A minibinder against a dinitrogenase iron-molybdenum cofactor biosynthesis domain-containing protein

A phenylalanine on a target helix was the lone aromatic residue of this binding site, amid aliphatic strand residues and loops rich in acidic side chains. The target was a dinitrogenase iron-molybdenum cofactor biosynthesis domain-containing protein, and its partner a helical minibinder of 66 residues.

Target sequence: MAKKIIIPVENQNGLEAKLAGHFGRAPYFAVIEMEENGELVSLKTVANFDEHFGGRGHAHDNILSEKPDIIIVYGMGPRGLASMAEAGVLVLKAQGNTVQEVLAAFRENKLEVIAEGCDHGHHCH

Starting binder sequence: QSFSFFQRVMRRLMKSLFRQARKNPKLDERFLRKEARKLKKGVGDEEAKEFDRIFEKILKAFKKSQ

The predicted pose of the binder on its target:
């Protein structure tokens, strides 16, 4: 079964697009479908609609409508990580500067989970 | 053998979660189970059973080392 991977990016340059530093304020997202064997099936770029509406997590909601399995970022704030946890989305720490480099690092099994450690039922213990 | 690319990646990520949990006690068993469910999302029943077997084995060893 294919996996859907989302990477926040600065522009629409496909595999050569540079990663954005912040998920919620990224101007674009690269949406990638990858087969179970690691083969790239498709790549499309979507604009971050939330940049235009001052979003309190609207970027997270909009991008979660793409139903990603994996998000790869340099970092994510606690509220973002909580949203991804509630949606069952795996968040990995990016290595590399472009989509192509990050996907290569992913294929080489070099990435690690960005862990948060808290459930929503109580305050973080 | 049938070790797919994603199977190898997900197994490595599972071990990474346990390494992180050794350093951060806020990353408890509930967190580890929740993250592990993400790692097996969309796999077939037999792959999920094997993933769970490995997860429980590692979890048992992790608890003994605490």
């Amino acid at each position: 079964m294919a996996k859907k991977i989302i990477i926040p990016v600065e522009n629409q340059n496909g595999l050569e697009a540079k990663l954005a530093g912040h998920f919620g304020r990224a101007p674009y997202f690269a949406v990638i479908e990858m087969e179970e064997n690691g083969e790239l099936v498709s790549l499309k770029t979507v604009a971050n609609f939330d940049e235009h509406f001052g979003g309190r997590g609207h970027a997270h909601d909009n991008i979660l409508s793409e139903k990603p399995d994996i998000i790869i970022v340099y970092g994510m704030g606690p509220r973002g990580l909580a949203s991804m946890a509630e949606a069952g989305v795996l968040v990995l720490k990016a290595q590399g500067n472009t989509v192509q480099e990050v996907l290569a690092a992913f294929r080489e099994n070099k990435l690690e989970v960005i862990a948060e450690g808290c459930d929503h039922g109580h305050h973080c213990h | 053998q049938s070790f797919s690319f994603f199977q190898r990646v997900m197994r490595r990520l599972m071990k990474s979660l346990f390494r992180q949990a050794r350093k951060n006690p806020k990353l408890d068993e509930r967190f580890l189970r929740k993250e592990a469910r993400k790692l097996k999302k969309g796999v077939g029943d037999e792959e999920a059973k094997e993933f769970d077997r490995i997860f429980e084995k590692i979890l048992k060893a992790f608890k003994k080392s605490q």

All structures and binding changes described here were computed, not measured.

At the outset, the binder's first helix laid Phe5, Phe6 and Val9 against target Phe106, then ran past target Asn109 to Val113. Its second helix covered target Leu90. Each round made substitutions in the working design, the best binder up to that point.

1. Given glutamine 20 to arginine, the variant was expected to bind far less well than the working design. The glutamine, in the first helix, had hydrogen-bonded to the backbone of target Val113. The variant had no reliable pose, perhaps because the longer side chain could not preserve that bond.

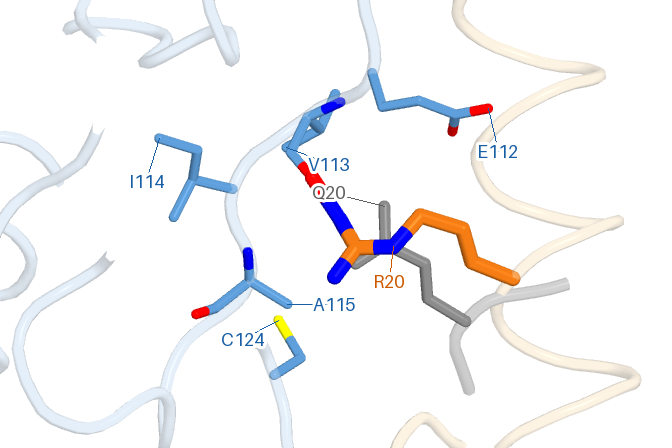
Glutamine 20 to arginine near target Glu112, Val113 and Ala115, with the old side chain gray, the new one orange and target residues blue. In every panel, a dashed line is a polar contact in that particular model; the description keeps to bonds found in a majority of the models.

2. Glutamate 35 to glutamine sharply worsened predicted affinity. This second-helix residue had only grazed target Leu90 and Val113, and glutamine grazed Leu90 alone. Binder Leu27 reached target Glu116, but binder Lys38 lost its packing and hydrogen bond with target Val89, suggesting an indirect cost.

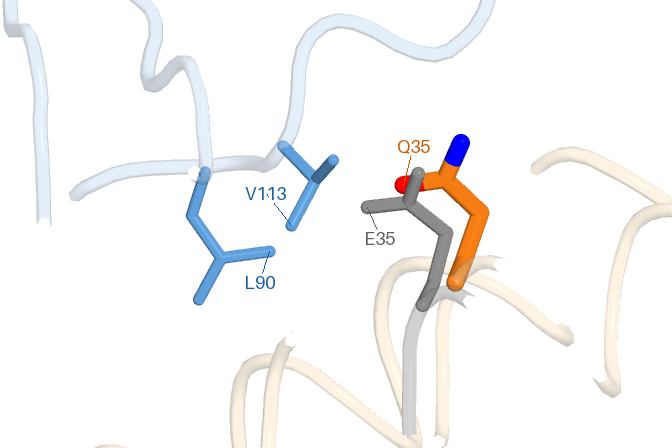
Glutamate 35 to glutamine beside target Leu90 and Val113.

3. With phenylalanine 6 to valine, phenylalanine 31 to tyrosine, lysine 38 to tryptophan and lysine 41 to asparagine, modelled engagement faded greatly. The phenylalanines had touched target Phe106 and Ala115, respectively, while Lys38 lay on target Leu90 and Lys41 paired with target Asp69. No dependable complex emerged, and the blame could not be apportioned.

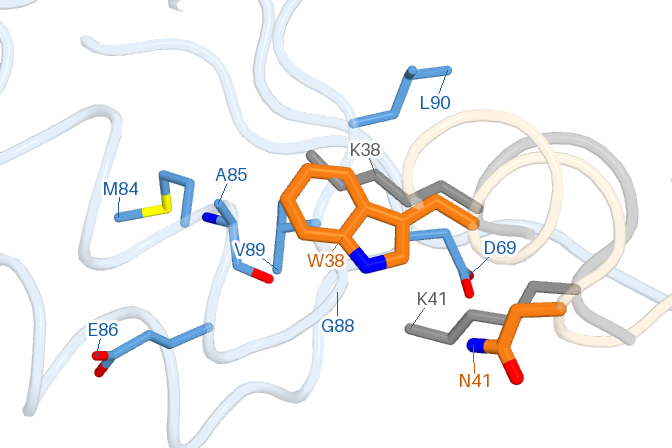
Lysine 38 to tryptophan and lysine 41 to asparagine, overlaid on the earlier pose near target Asp69 and Leu90.

4. As for leucine 39 to isoleucine, predicted binding suffered badly. The leucine had rested on target Leu90 from the second helix, and the variant could not be placed with confidence. Since both residues are hydrophobic, branching nearer the backbone may have spoiled the fit or the helix.

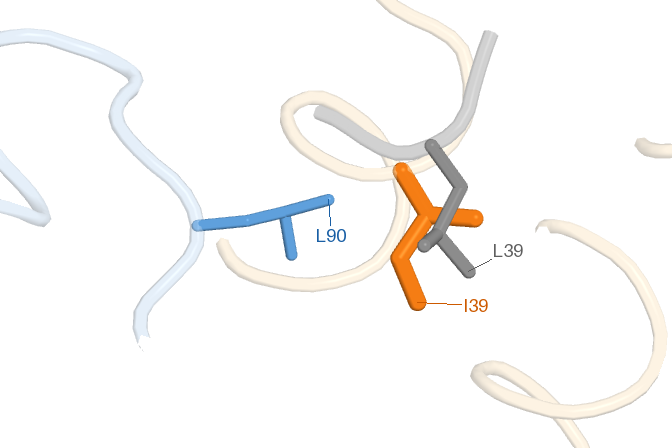
Leucine 39 to isoleucine beside target Leu90.

5. Phenylalanine 6 to tyrosine, methionine 10 to tyrosine, glutamate 35 to arginine and leucine 39 to alanine signalled a large loss of predicted affinity. The pose became uncertain. Added bulk near target Lys3, a reversed charge and thinner cover over target Leu90 could each have contributed.

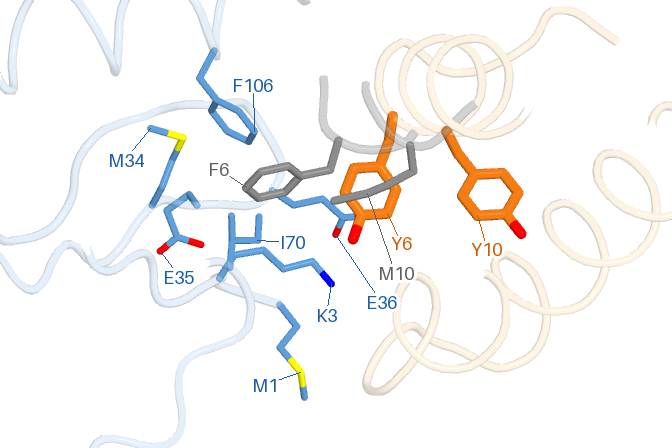
Phenylalanine 6 and methionine 10, each to tyrosine, overlaid on the earlier pose near target Lys3, Ile70 and Phe106.

6. Given phenylalanine 5 to glutamate, leucine 27 to isoleucine, arginine 30 to alanine and leucine 39 to valine, binding was expected to fall far short of the working design's. No credible pose remained. A charge replacing the ring against target Phe106 was one plausible cause, though the residues covering target Ala115 and Leu90 changed too.

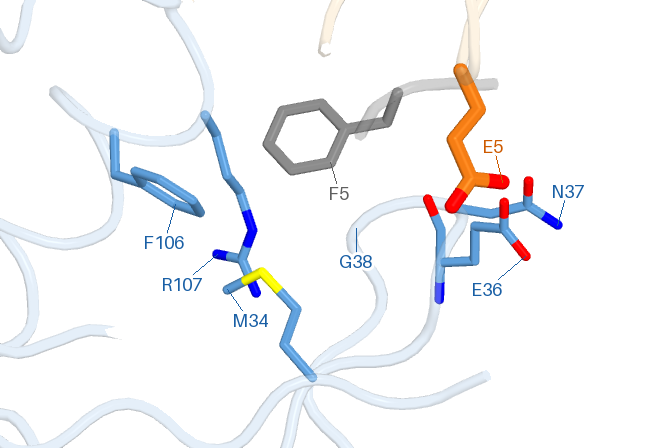
Phenylalanine 5 to glutamate, overlaid on the earlier pose near target Asn37, Phe106 and Arg107.

7. Glutamine 20 to isoleucine greatly worsened computed affinity. Isoleucine's side chain cannot hydrogen-bond to the backbone of target Val113, and the variant found no settled position. Together with the arginine result, this suggested that glutamine's length and neutral amide suited the spot.

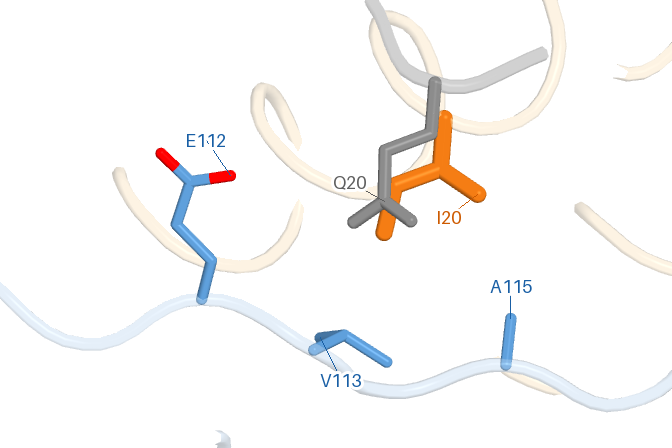
Glutamine 20 to isoleucine near target Glu112, Val113 and Ala115.

8. With lysine 26 to tyrosine, predicted engagement faded steeply. This loop lysine had no lasting contact with the target, so the contacts did not explain why the pose became unreliable.

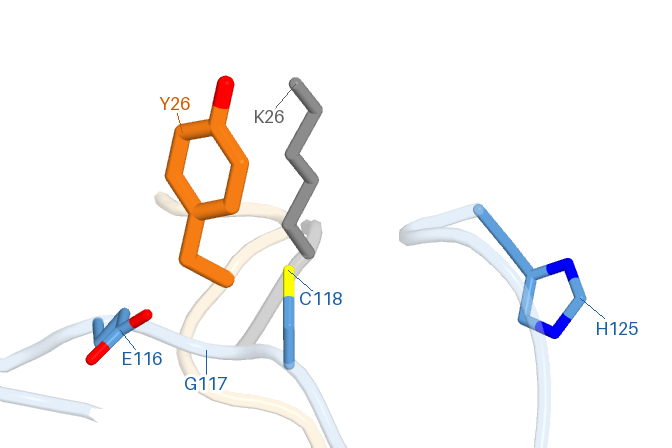
Lysine 26 to tyrosine, overlaid on the earlier pose near target Glu116, Cys118 and His125.

9. In the case of arginine 30 to histidine, modelled binding was essentially unaffected. Neither residue held the target steadily from this second-helix position, and the working design kept arginine.

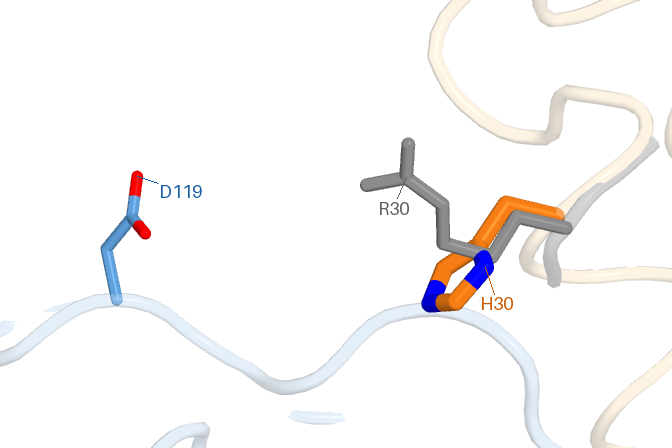
Arginine 30 to histidine near target Asp119.

10. Phenylalanine 6 to tyrosine, arginine 12 to glutamate, leucine 13 to tryptophan and arginine 19 to lysine pointed to a large predicted affinity loss. In the first helix, Leu13 had nestled against target Leu92, Glu112 and Val113, and Arg19 had formed a salt bridge with that glutamate. Crowding or charge repulsion was conceivable, but the variant gave no trustworthy structure.

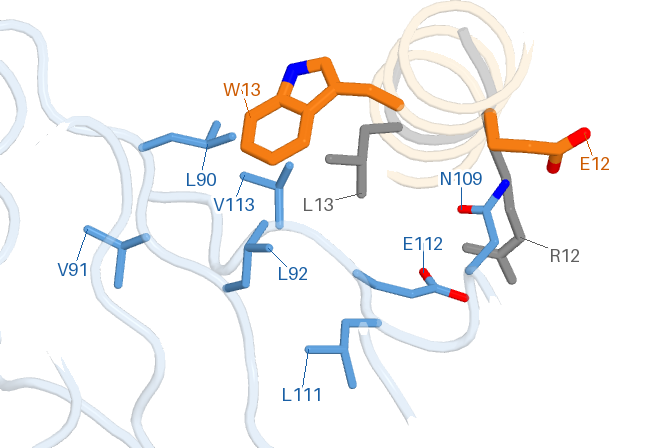
Leucine 13 to tryptophan and arginine 12 to glutamate, overlaid on the earlier pose near target Leu92, Asn109 and Glu112.

11. Given phenylalanine 6 to tryptophan, the variant was expected to trail the working design in binding by a wide margin. The larger ring kept target Lys3, Glu36 and Phe106 and reached Ile70, but left target Met34 and Glu35. Binder Leu13 also lost target Glu112, so the bulk may have shifted the first helix.

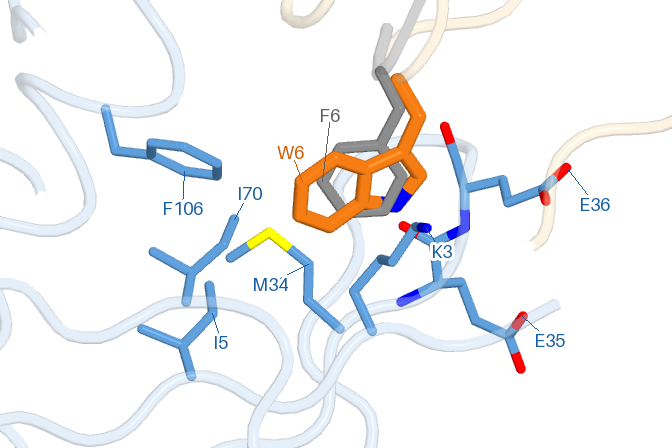
Phenylalanine 6 to tryptophan among target Lys3, Met34, Ile70 and Phe106.

12. Arginine 8 to tyrosine left predicted affinity much worse. The first-helix arginine had merely brushed target Asn109, too little contact to explain the loss of a well-defined pose.

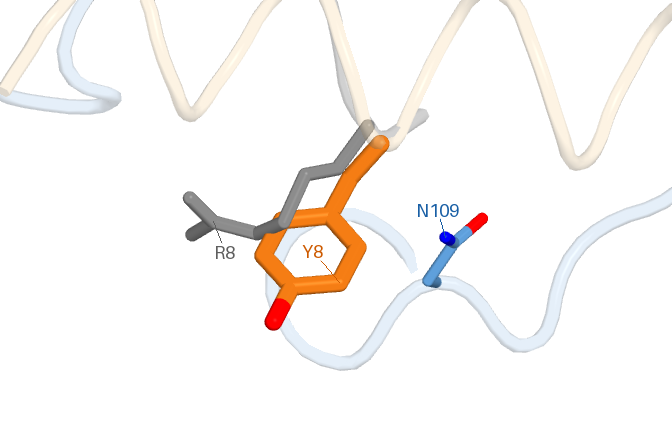
Arginine 8 to tyrosine, overlaid on the earlier pose near target Asn109.

13. With arginine 12 to asparagine, modelled engagement intensified, and the substitution entered the working design. Arginine had hydrogen-bonded to the backbone of target Asn109 and Leu111, whereas asparagine simply leaned on Asn109. Binder Leu13 and Ser16 also shed contacts, so the contacts left the gain unexplained. A shorter, neutral residue may have sat more easily beside target Lys110.

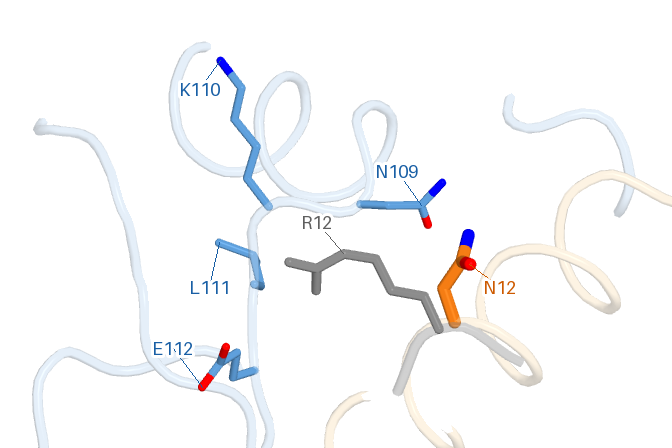
Arginine 12 to asparagine beside target Asn109, Lys110 and Leu111.

14. As for glutamate 35 to aspartate, computed binding suffered heavily. The shorter acid hydrogen-bonded to the backbone of target Glu116 but came close to that residue's negative charge. Binder Asn24 lost its bond to Glu116, and binder Phe31 left target Ala115. Repulsion and these losses plausibly outweighed new contacts around target Val113.

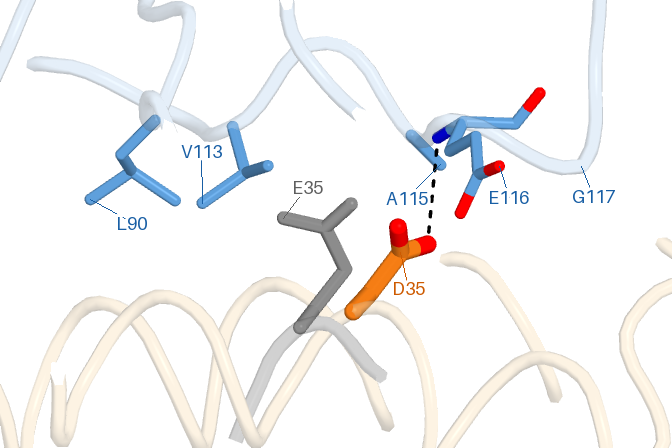
Glutamate 35 to aspartate near target Val113, Ala115 and Glu116.

15. Phenylalanine 5 to tyrosine, phenylalanine 6 to asparagine, asparagine 12 to aspartate and leucine 13 to isoleucine signalled a severe drop in predicted affinity. Both side chains flanking target Phe106 became more polar, and the partners of target Asn109 and Leu92 changed. The pose was unresolved, and no single cause could be isolated.

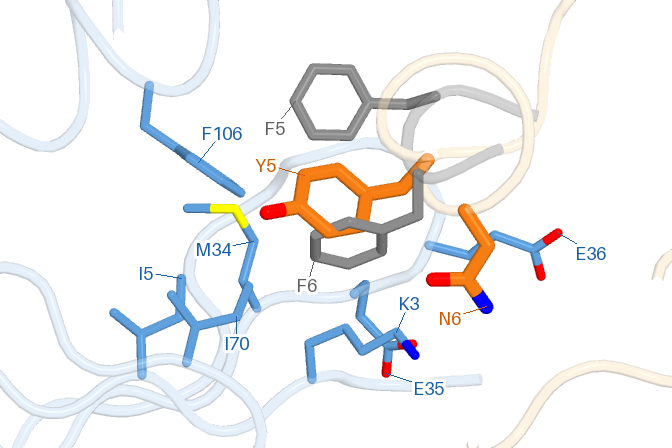
Phenylalanine 5 to tyrosine and phenylalanine 6 to asparagine, overlaid on the earlier pose near target Met34, Glu36 and Phe106.

16. Given glycine 42 to leucine, the variant was expected to surpass the working design in binding, and replaced it. Glycine had made no steady contact from the second helix, while leucine reached target Lys3, Asp69 and Ile70. Covering this surface probably repaid the loss of a backbone hydrogen bond between binder Lys41 and target Lys3. Leucine may also have steadied the helix.

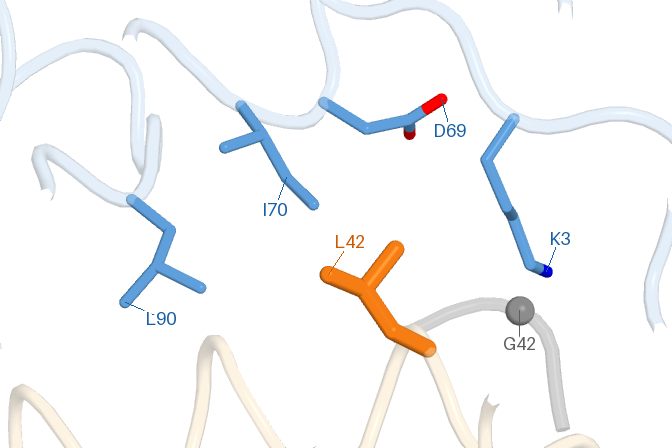
Glycine 42 to leucine near target Lys3, Asp69 and Ile70, with the old binder laid onto the new pose.

17. Glutamine 7 to methionine, valine 9 to arginine, lysine 34 to arginine and lysine 38 to isoleucine improved predicted affinity, and all were carried forward. Arg9 kept valine's contact with target Phe106, extended to Asn109 and hydrogen-bonded to the backbone of target Arg107. Ile38 gave up lysine's bond to target Val89 but lay against target Ala85, Gly88 and Leu90. Binder Arg34 only skimmed the target, Met7 made no steady contact, and backbone bonds to target Glu36 disappeared. The contacts hinted at positions 9 and 38, but neither was tested alone.

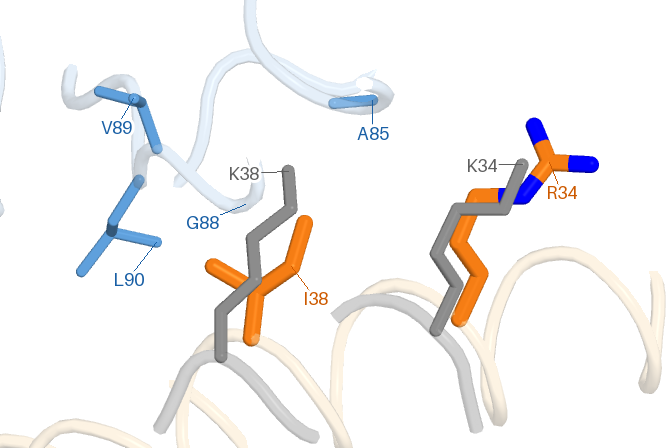
Lysine 38 to isoleucine and lysine 34 to arginine near target Ala85, Gly88 and Leu90.

18. With phenylalanine 6 to methionine, predicted engagement remained about steady, and phenylalanine was retained. Methionine kept target Lys3 but lost Met34, Glu36 and Phe106. New contacts from binder Phe5 to target Glu36 and from binder Arg9 to target Asn109 may have compensated.

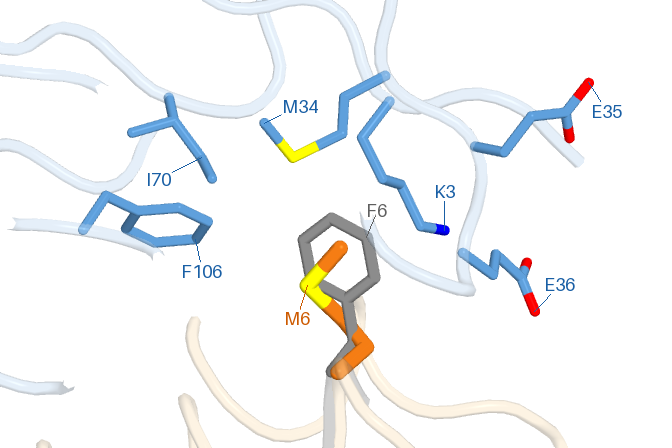
Phenylalanine 6 to methionine near target Lys3, Met34 and Phe106.

19. In the case of methionine 10 to phenylalanine, asparagine 12 to serine, leucine 13 to isoleucine and asparagine 24 to lysine, modelled binding was little affected, and the working design stood. Phe10 exchanged target Phe106 for Lys3 and Ile70, and Lys24 replaced a hydrogen bond to target Glu116 with a salt bridge. Ser12 lost the bond to target Asn109, and Ile13 kept only target Leu92. Gains and losses may have cancelled.

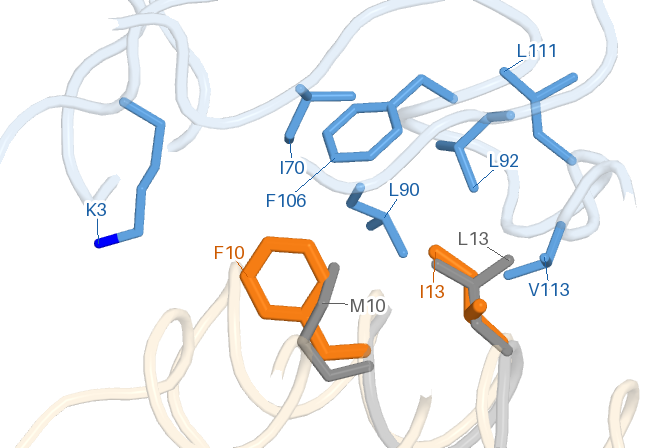
Leucine 13 to isoleucine and methionine 10 to phenylalanine near target Ile70, Leu90, Leu92 and Phe106.

The best design came from round 17 and was predicted to bind far better than the starting one. It carried Met7, Arg9, Asn12, Arg34, Ile38 and Leu42.

Final binder sequence: QSFSFFMRRMRNLMKSLFRQARKNPKLDERFLRREARILKKLVGDEEAKEFDRIFEKILKAFKKSQ

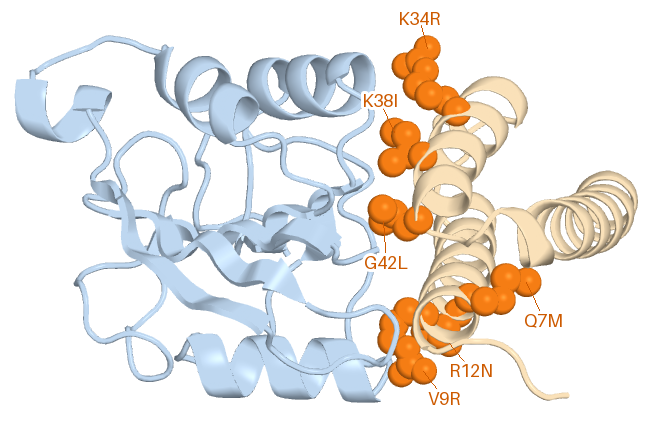
The final complex, with the target pale blue, the binder pale orange and side chains that differ from the start as orange spheres.

The predictions favored broad hydrophobic cover from the binder's first two helices. Phe5, Phe6 and Met10 gathered around target Phe106, Leu13 and Leu17 met target Val113, and Phe31 joined the loop residue Leu27 over target Ala115. Aliphatic residues at binder positions 38, 39 and 42 covered target Leu90, with Leu42 also reaching target Ile70. The favored polar residues mostly addressed the target's backbone: arginine at 9 for Arg107, asparagine at 12 for Asn109 and glutamine at 20 for Val113.

The predictions tolerated methionine at binder position 6 in a late design but disfavored tryptophan there in the starting one. They also weighed against isoleucine at 39, the tested replacements of binder Gln20 and Glu35, and tyrosine at the peripheral positions 8 and 26.